User: My target is a bulb-type lectin domain-containing protein from teleost fish: MSRNYMSKYDEMRKGDYMWSNNKEYKAVFQEDGNFVIYGWRQMWSSDTAGQRDAYRLCMQDDSNFVMYKRDNKMMWQTKSQAQGFKMCRVYLRNDGNLVVEKDGEEMWNSSSSKGHKQ

My starting design is a 67-residue minibinder: DLEALLREVIRTLEPGEAPARFARALRERGLADAVDRVVRKVFGELPDVDEFQTDAFVRQVRRVLAQ

Where do they meet?

Reply: Mainly at the target's loop residue Trp40, surrounded by binder Ile10, Pro15, Phe43, Gln53, Ala56 and Phe57. The binder's fourth helix also lies along target Lys23 and Glu24 and reaches Trp19 on a strand. All structures and outcomes here are computed predictions, not measurements.

User: Binder Ala56, in helix 4, touches target Glu24 and Trp40. If I introduce Ala56Val, does binding go down?

Reply: No, predicted binding goes up, making this mutant the current lead. Valine touches the same residues, probably filling the space more fully. Binder Gln60 gains a hydrogen bond to target Glu24, and binder Ile10 a backbone hydrogen bond with target Arg41.

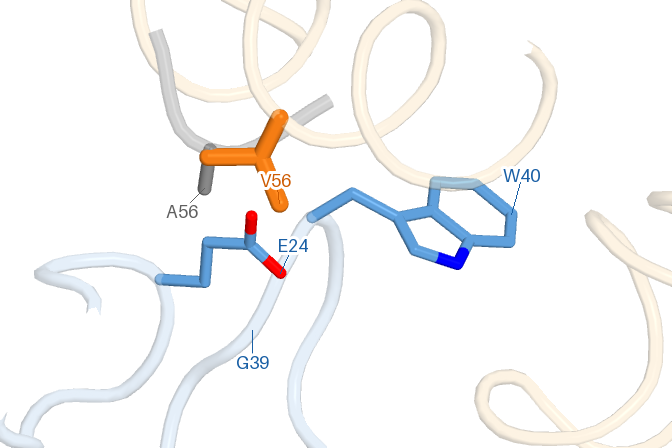
Ala56Val beside target Glu24, Gly39 and Trp40, with the old side chain gray, the new one orange and target residues blue. Dashes in these pictures mark polar contacts in a single prediction; some don't hold up in repeat predictions, and the text doesn't count them.

User: Nearby Gln60 hydrogen-bonds to target Glu24 and Tyr25. Should I expect Gln60Asn to leave binding intact, or change it?

Reply: Expect a change for the worse. Asparagine only grazes those residues. It keeps the amide but is one carbon shorter, so it probably cannot reach.

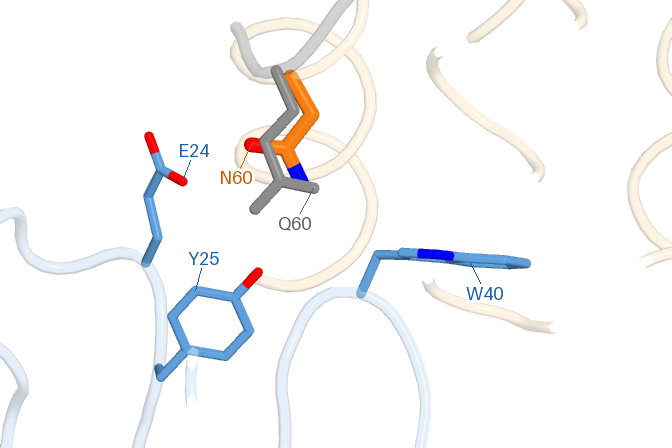
Gln60Asn beside target Glu24, Tyr25 and Trp40.

User: In helix 4, Phe52 rests on target Trp19, while Gln53 touches target Trp40 and hydrogen-bonds to its backbone. Is it true that Phe52Tyr/Gln53Glu would leave binding unaffected?

Reply: No, predicted binding would drop sharply. Tyr52 keeps the packing and adds a hydrogen bond to target Lys23's backbone, while Glu53 touches Trp40 without the former bond. A partly buried negative charge may be costly, but this pair cannot separate the edits.

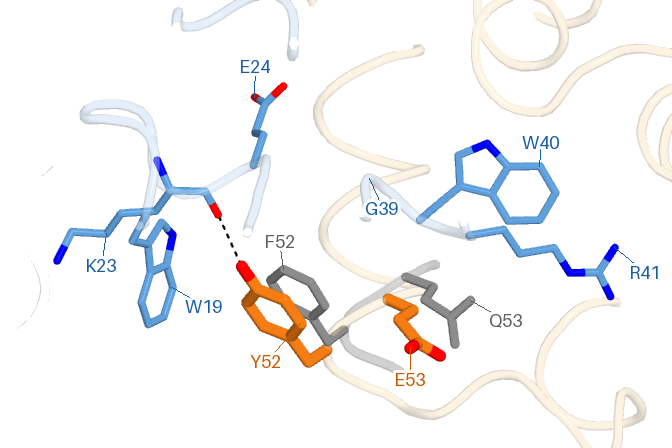
Phe52Tyr/Gln53Glu near target Trp19, Lys23, Glu24 and Trp40.

User: Binder loop residue Leu46 has no stable target contact, unlike Phe52 on target Trp19. Evaluate Leu46Met/Phe52Met: better binder, worse binder, or equivalent?

Reply: A far worse binder in the prediction, with no reliable bound arrangement. Flexible methionine may replace a flat ring poorly, though either edit could be responsible.

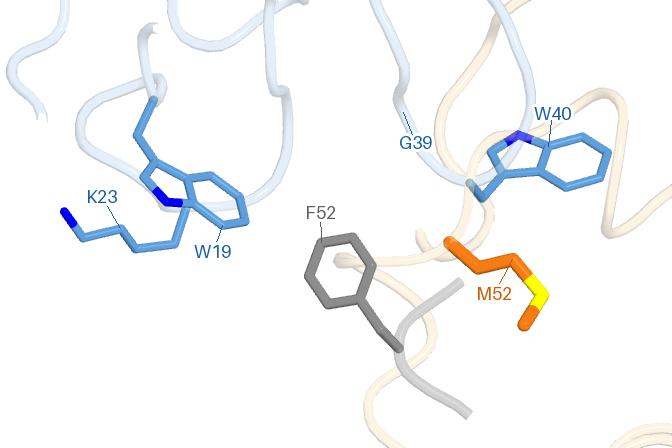
Phe52Met overlaid on the earlier pose, near target Trp19, Lys23 and Trp40.

User: Ala18, in binder helix 2, just brushes target Trp40. What's the binding outcome of Ala18Val/Phe52Ser, which also replaces the ring against target Trp19?

Reply: A large predicted reduction, and the binder's placement becomes uncertain. Small, polar serine offers little packing surface and valine might crowd its neighbours, but neither effect is isolated.

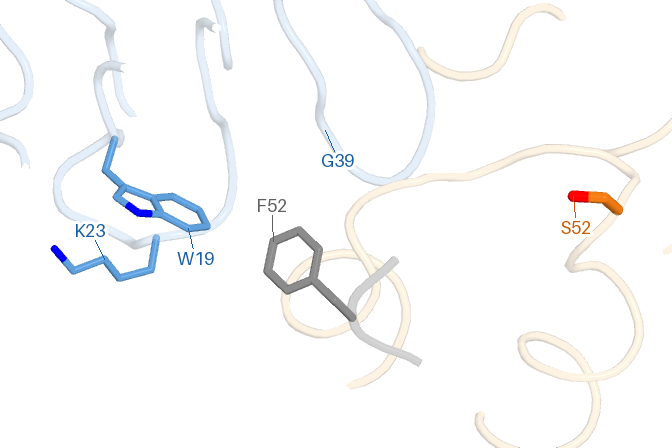
Phe52Ser overlaid on the earlier pose, near target Trp19, Lys23 and Gly39.

User: Pro15, in helix 2, touches target Trp40, Arg41 and Met43, with a backbone hydrogen bond to Trp40. Binder Val56 touches target Glu24 and Trp40. If I introduce Pro15Ile/Val56Lys, does binding go down?

Reply: Yes, it is predicted to drop steeply, leaving no dependable complex. Losing proline's rigidity could disturb the backbone contact, and lysine brings a long, charged chain into a packed spot.

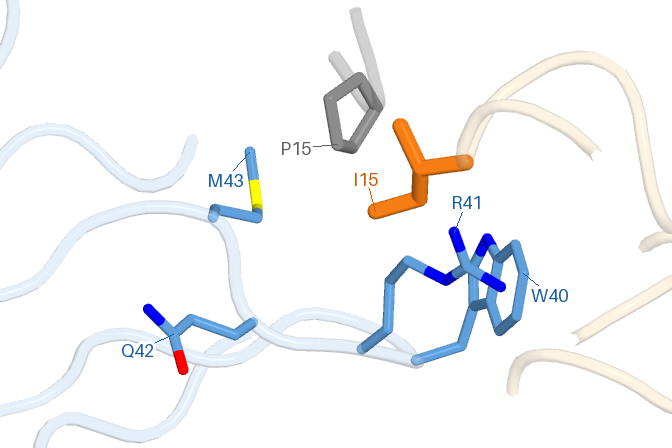
Pro15Ile beside target Trp40, Arg41, Gln42 and Met43.

User: Should I expect Phe52Ile/Gln53Phe to change binding? It replaces the ring on target Trp19 and the amide bonded to target Trp40's backbone.

Reply: Yes, much for the worse in the prediction. The binder has no trustworthy position, so contacts cannot explain the loss. Branched isoleucine may fit Trp19 poorly, or Phe53 may be at fault.

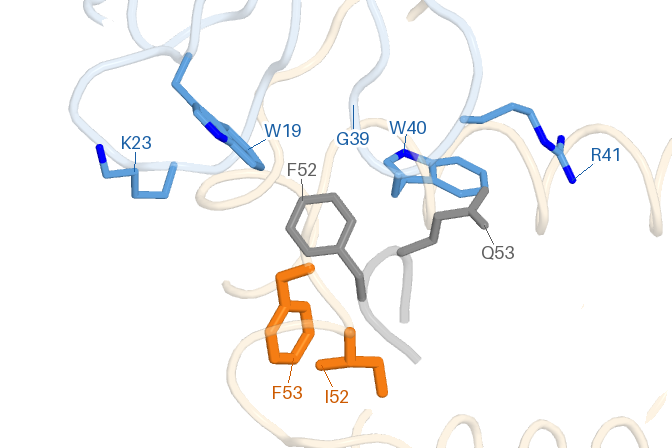
Phe52Ile/Gln53Phe overlaid on the earlier pose, near target Trp19, Lys23 and Trp40.

User: Arg59, in helix 4, forms a salt bridge with target Glu24. Would Phe52Ile/Arg59Val, again replacing the ring on target Trp19, leave binding unaffected?

Reply: No, predicted binding would fall heavily, again without a clear docking position. Valine cannot form a salt bridge. Ile52 is now shared by two poor mutants, which casts suspicion on it without isolating it.

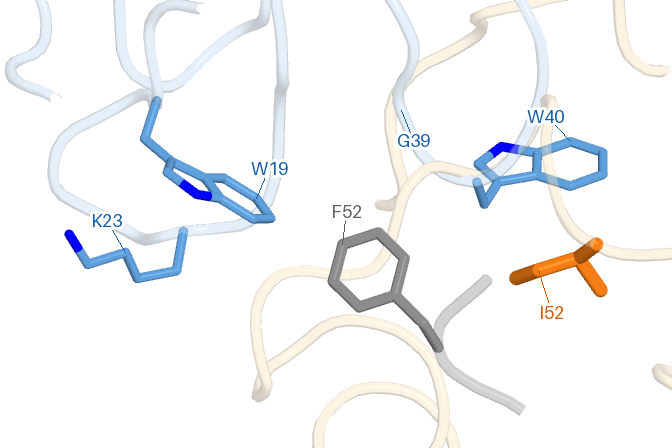
Phe52Ile overlaid on the earlier pose, near target Trp19, Gly39 and Trp40.

User: Ile10, in helix 1, lies against target Trp40 and has a backbone hydrogen bond with target Arg41. Binder Pro19, in helix 2, skims Trp40. Is Ile10Leu/Pro19Ala better, worse, or equivalent?

Reply: Far worse, as modelled, with no reliable interface to inspect. Leucine branches differently and alanine frees the backbone, so either might reshape the pocket around Trp40.

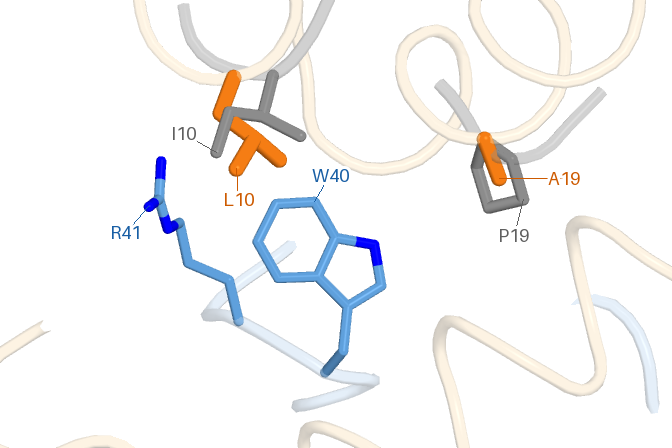
Ile10Leu/Pro19Ala beside target Trp40 and Arg41.

User: What's the binding outcome of Gln60Phe, replacing the amide bonded to target Glu24 and Tyr25?

Reply: A predicted reduction. The ring contacts both residues and target Trp40, but cannot make those hydrogen bonds. Together with asparagine, it suggests this position needs both reach and a polar tip.

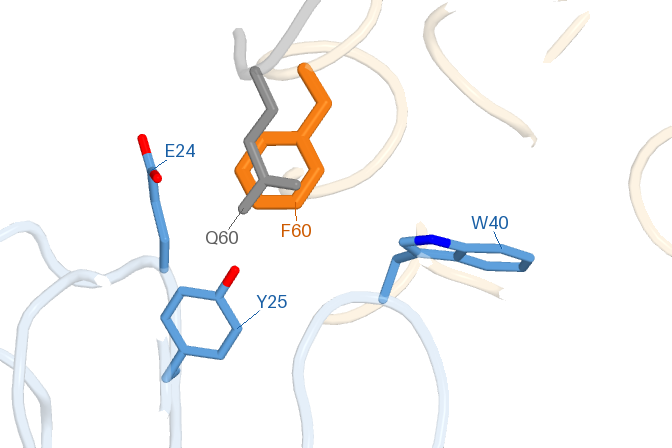
Gln60Phe beside target Glu24, Tyr25 and Trp40.

User: Binder Ala18 hardly reaches target Trp40. If I introduce Ala18Met, does binding go down?

Reply: Yes, computed binding drops. Methionine does settle against Trp40, but binder Ile10 loses its contact there and its backbone bond with target Arg41. The larger side chain seems to displace a useful neighbour.

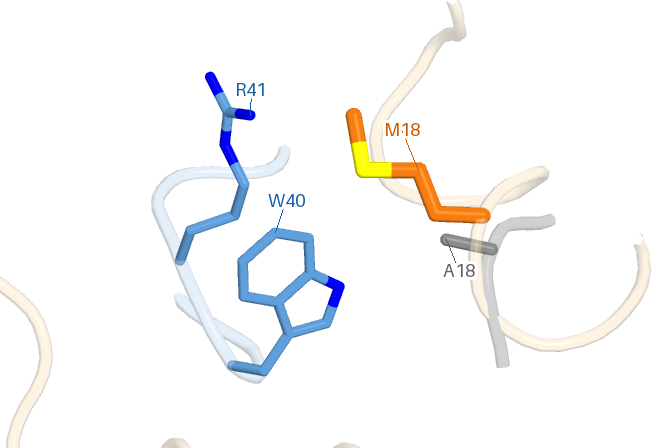
Ala18Met beside target Trp40 and Arg41.

User: Phe52Gly removes the side chain resting on target Trp19. Should I expect binding to stay intact, or change?

Reply: Expect a change for the worse. Glycine makes no lasting target contact, and binder Ile10 loses its bond with target Arg41, although binder Asp48 gains a salt bridge there. This single edit suggests the ring is useful. The loss is milder than in the double mutants at this position, so their other edits may have contributed.

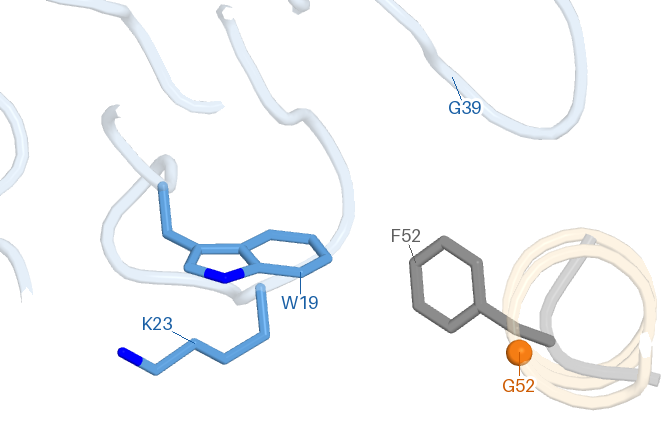
Phe52Gly beside target Trp19, Lys23 and Gly39.

User: With binder Phe52 on target Trp19 and binder Arg59 paired with target Glu24, is it true that Phe52Tyr/Arg59Lys would leave binding unaffected?

Reply: No, predicted binding would rise greatly. Both edits join Val56 in the current lead. Tyr52 stays on Trp19 and hydrogen-bonds to target Lys23's backbone, while Lys59 only brushes Glu24. Target Arg41 trades its contacts with binder Ile10 and Pro15 for a salt bridge with binder Asp48.

Tyrosine plausibly helps by adding a hydroxyl while keeping the ring, though neither edit appears alone. It made the same contacts in Phe52Tyr/Gln53Glu, which points toward Glu53 as that mutant's problem.

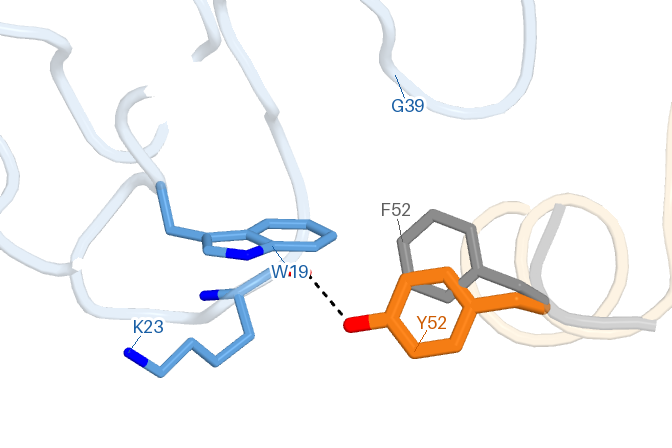
Phe52Tyr beside target Trp19, Lys23 and Gly39.

User: Binder Val56 touches target Glu24 and Trp40, and binder Gln60 bonds to target Glu24 and Tyr25. Evaluate Val56Ala/Gln60Leu: better, worse, or equivalent?

Reply: A far worse predicted binder, with no well-defined placement. The pair undoes the earlier valine gain and removes the polar tip at 60, so both edits probably cost something.

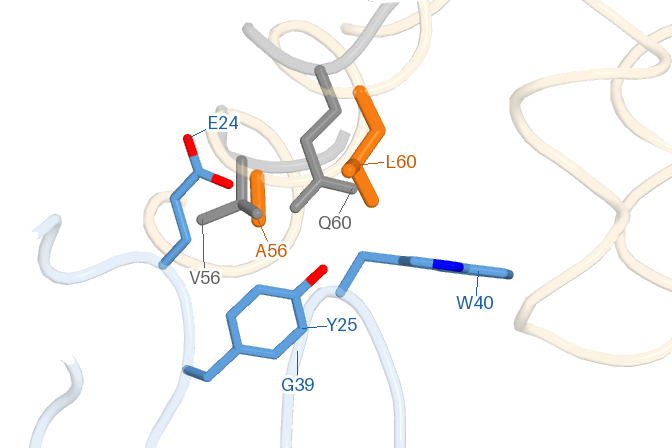
Val56Ala/Gln60Leu near target Glu24, Tyr25 and Trp40.

User: Phe57, in helix 4, sits against target Trp40. What's the binding outcome of Phe57Ile?

Reply: A large predicted reduction, and this edit alone leaves the complex uncertain. Isoleucine is also hydrophobic, so the ring's size and flat shape probably matter, either against Trp40 or within the binder's fold.

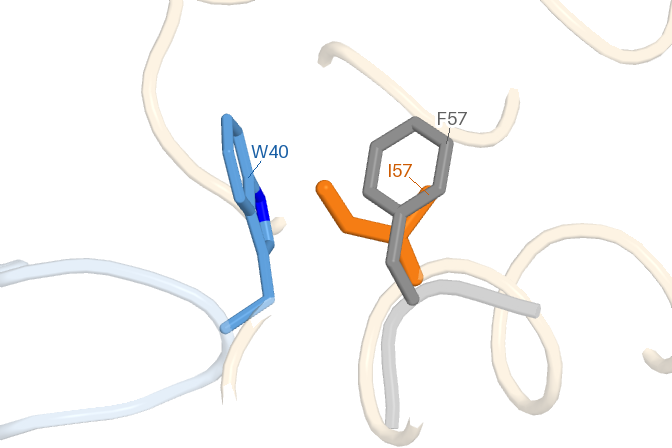
Phe57Ile overlaid on the earlier pose, beside target Trp40.

User: Binder Phe43, in helix 3, and Gln53 both touch target Trp40, with Gln53 also bonded to its backbone. If I introduce Phe43Leu/Gln53Trp, does binding go down?

Reply: No, predicted binding goes up, and this mutant becomes the current lead. Leu43 still touches Trp40. Trp53 gives up the hydrogen bond but spreads across target Trp19, Glu24, Tyr38, Gly39 and Trp40. Binder Val56 leaves Trp40, and binder Pro15 trades target Met43 for Arg41. Broad packing may outweigh the lost bond, with the smaller leucine perhaps making room, but the credit belongs to the pair.

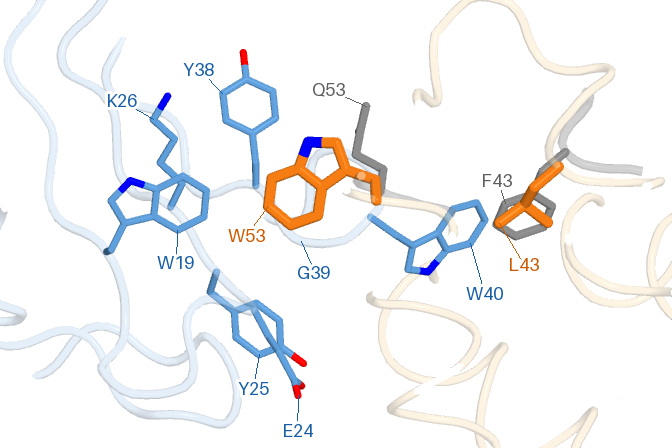
Phe43Leu/Gln53Trp near target Trp19, Glu24, Tyr38, Gly39 and Trp40.

User: Which design comes out best overall?

Reply: The one carrying Phe43Leu/Phe52Tyr/Gln53Trp/Ala56Val/Arg59Lys. It is predicted to bind far better than the start, with a confidently modelled interface.

Its sequence is: DLEALLREVIRTLEPGEAPARFARALRERGLADAVDRVVRKVLGELPDVDEYWTDVFVKQVRRVLAQ

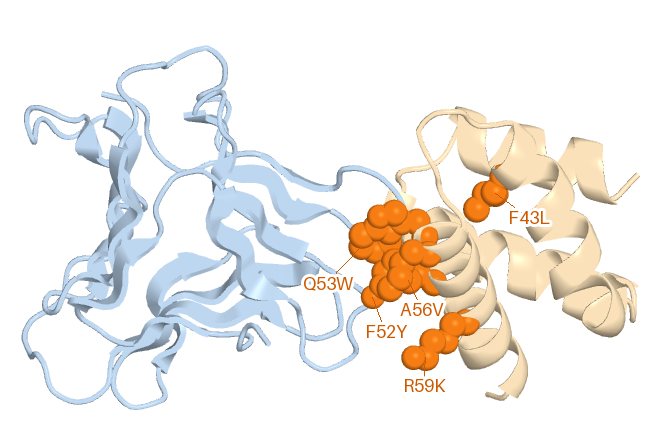
The whole final complex, with the target pale blue, the binder pale orange and side chains that differ from the start as orange spheres.

User: What does this target want from a binder?

Reply: The predictions favor a hydrophobic pocket around target Trp40, built from binder Ile10, Pro15, Leu43, Val49, Trp53 and Phe57. They favor a ring at 57, a broad tryptophan at 53 paired with Leu43, and an aromatic residue at 52 against target Trp19, where tyrosine can also bond to the target's backbone.

Around target Glu24, they favor compact valine at binder position 56 and glutamine's long, polar side chain at 60. In the final model, binder Lys59 and Arg63 form salt bridges with Glu24, and binder Asp48 pairs with target Arg41.

They argue against bulky methionine at binder position 18, removing the rings at 52 or 57, and making 60 shorter or nonpolar. Charges at 53 or 56, and changes to Ile10 or the helix 2 prolines, also look risky, though that evidence comes only from paired edits.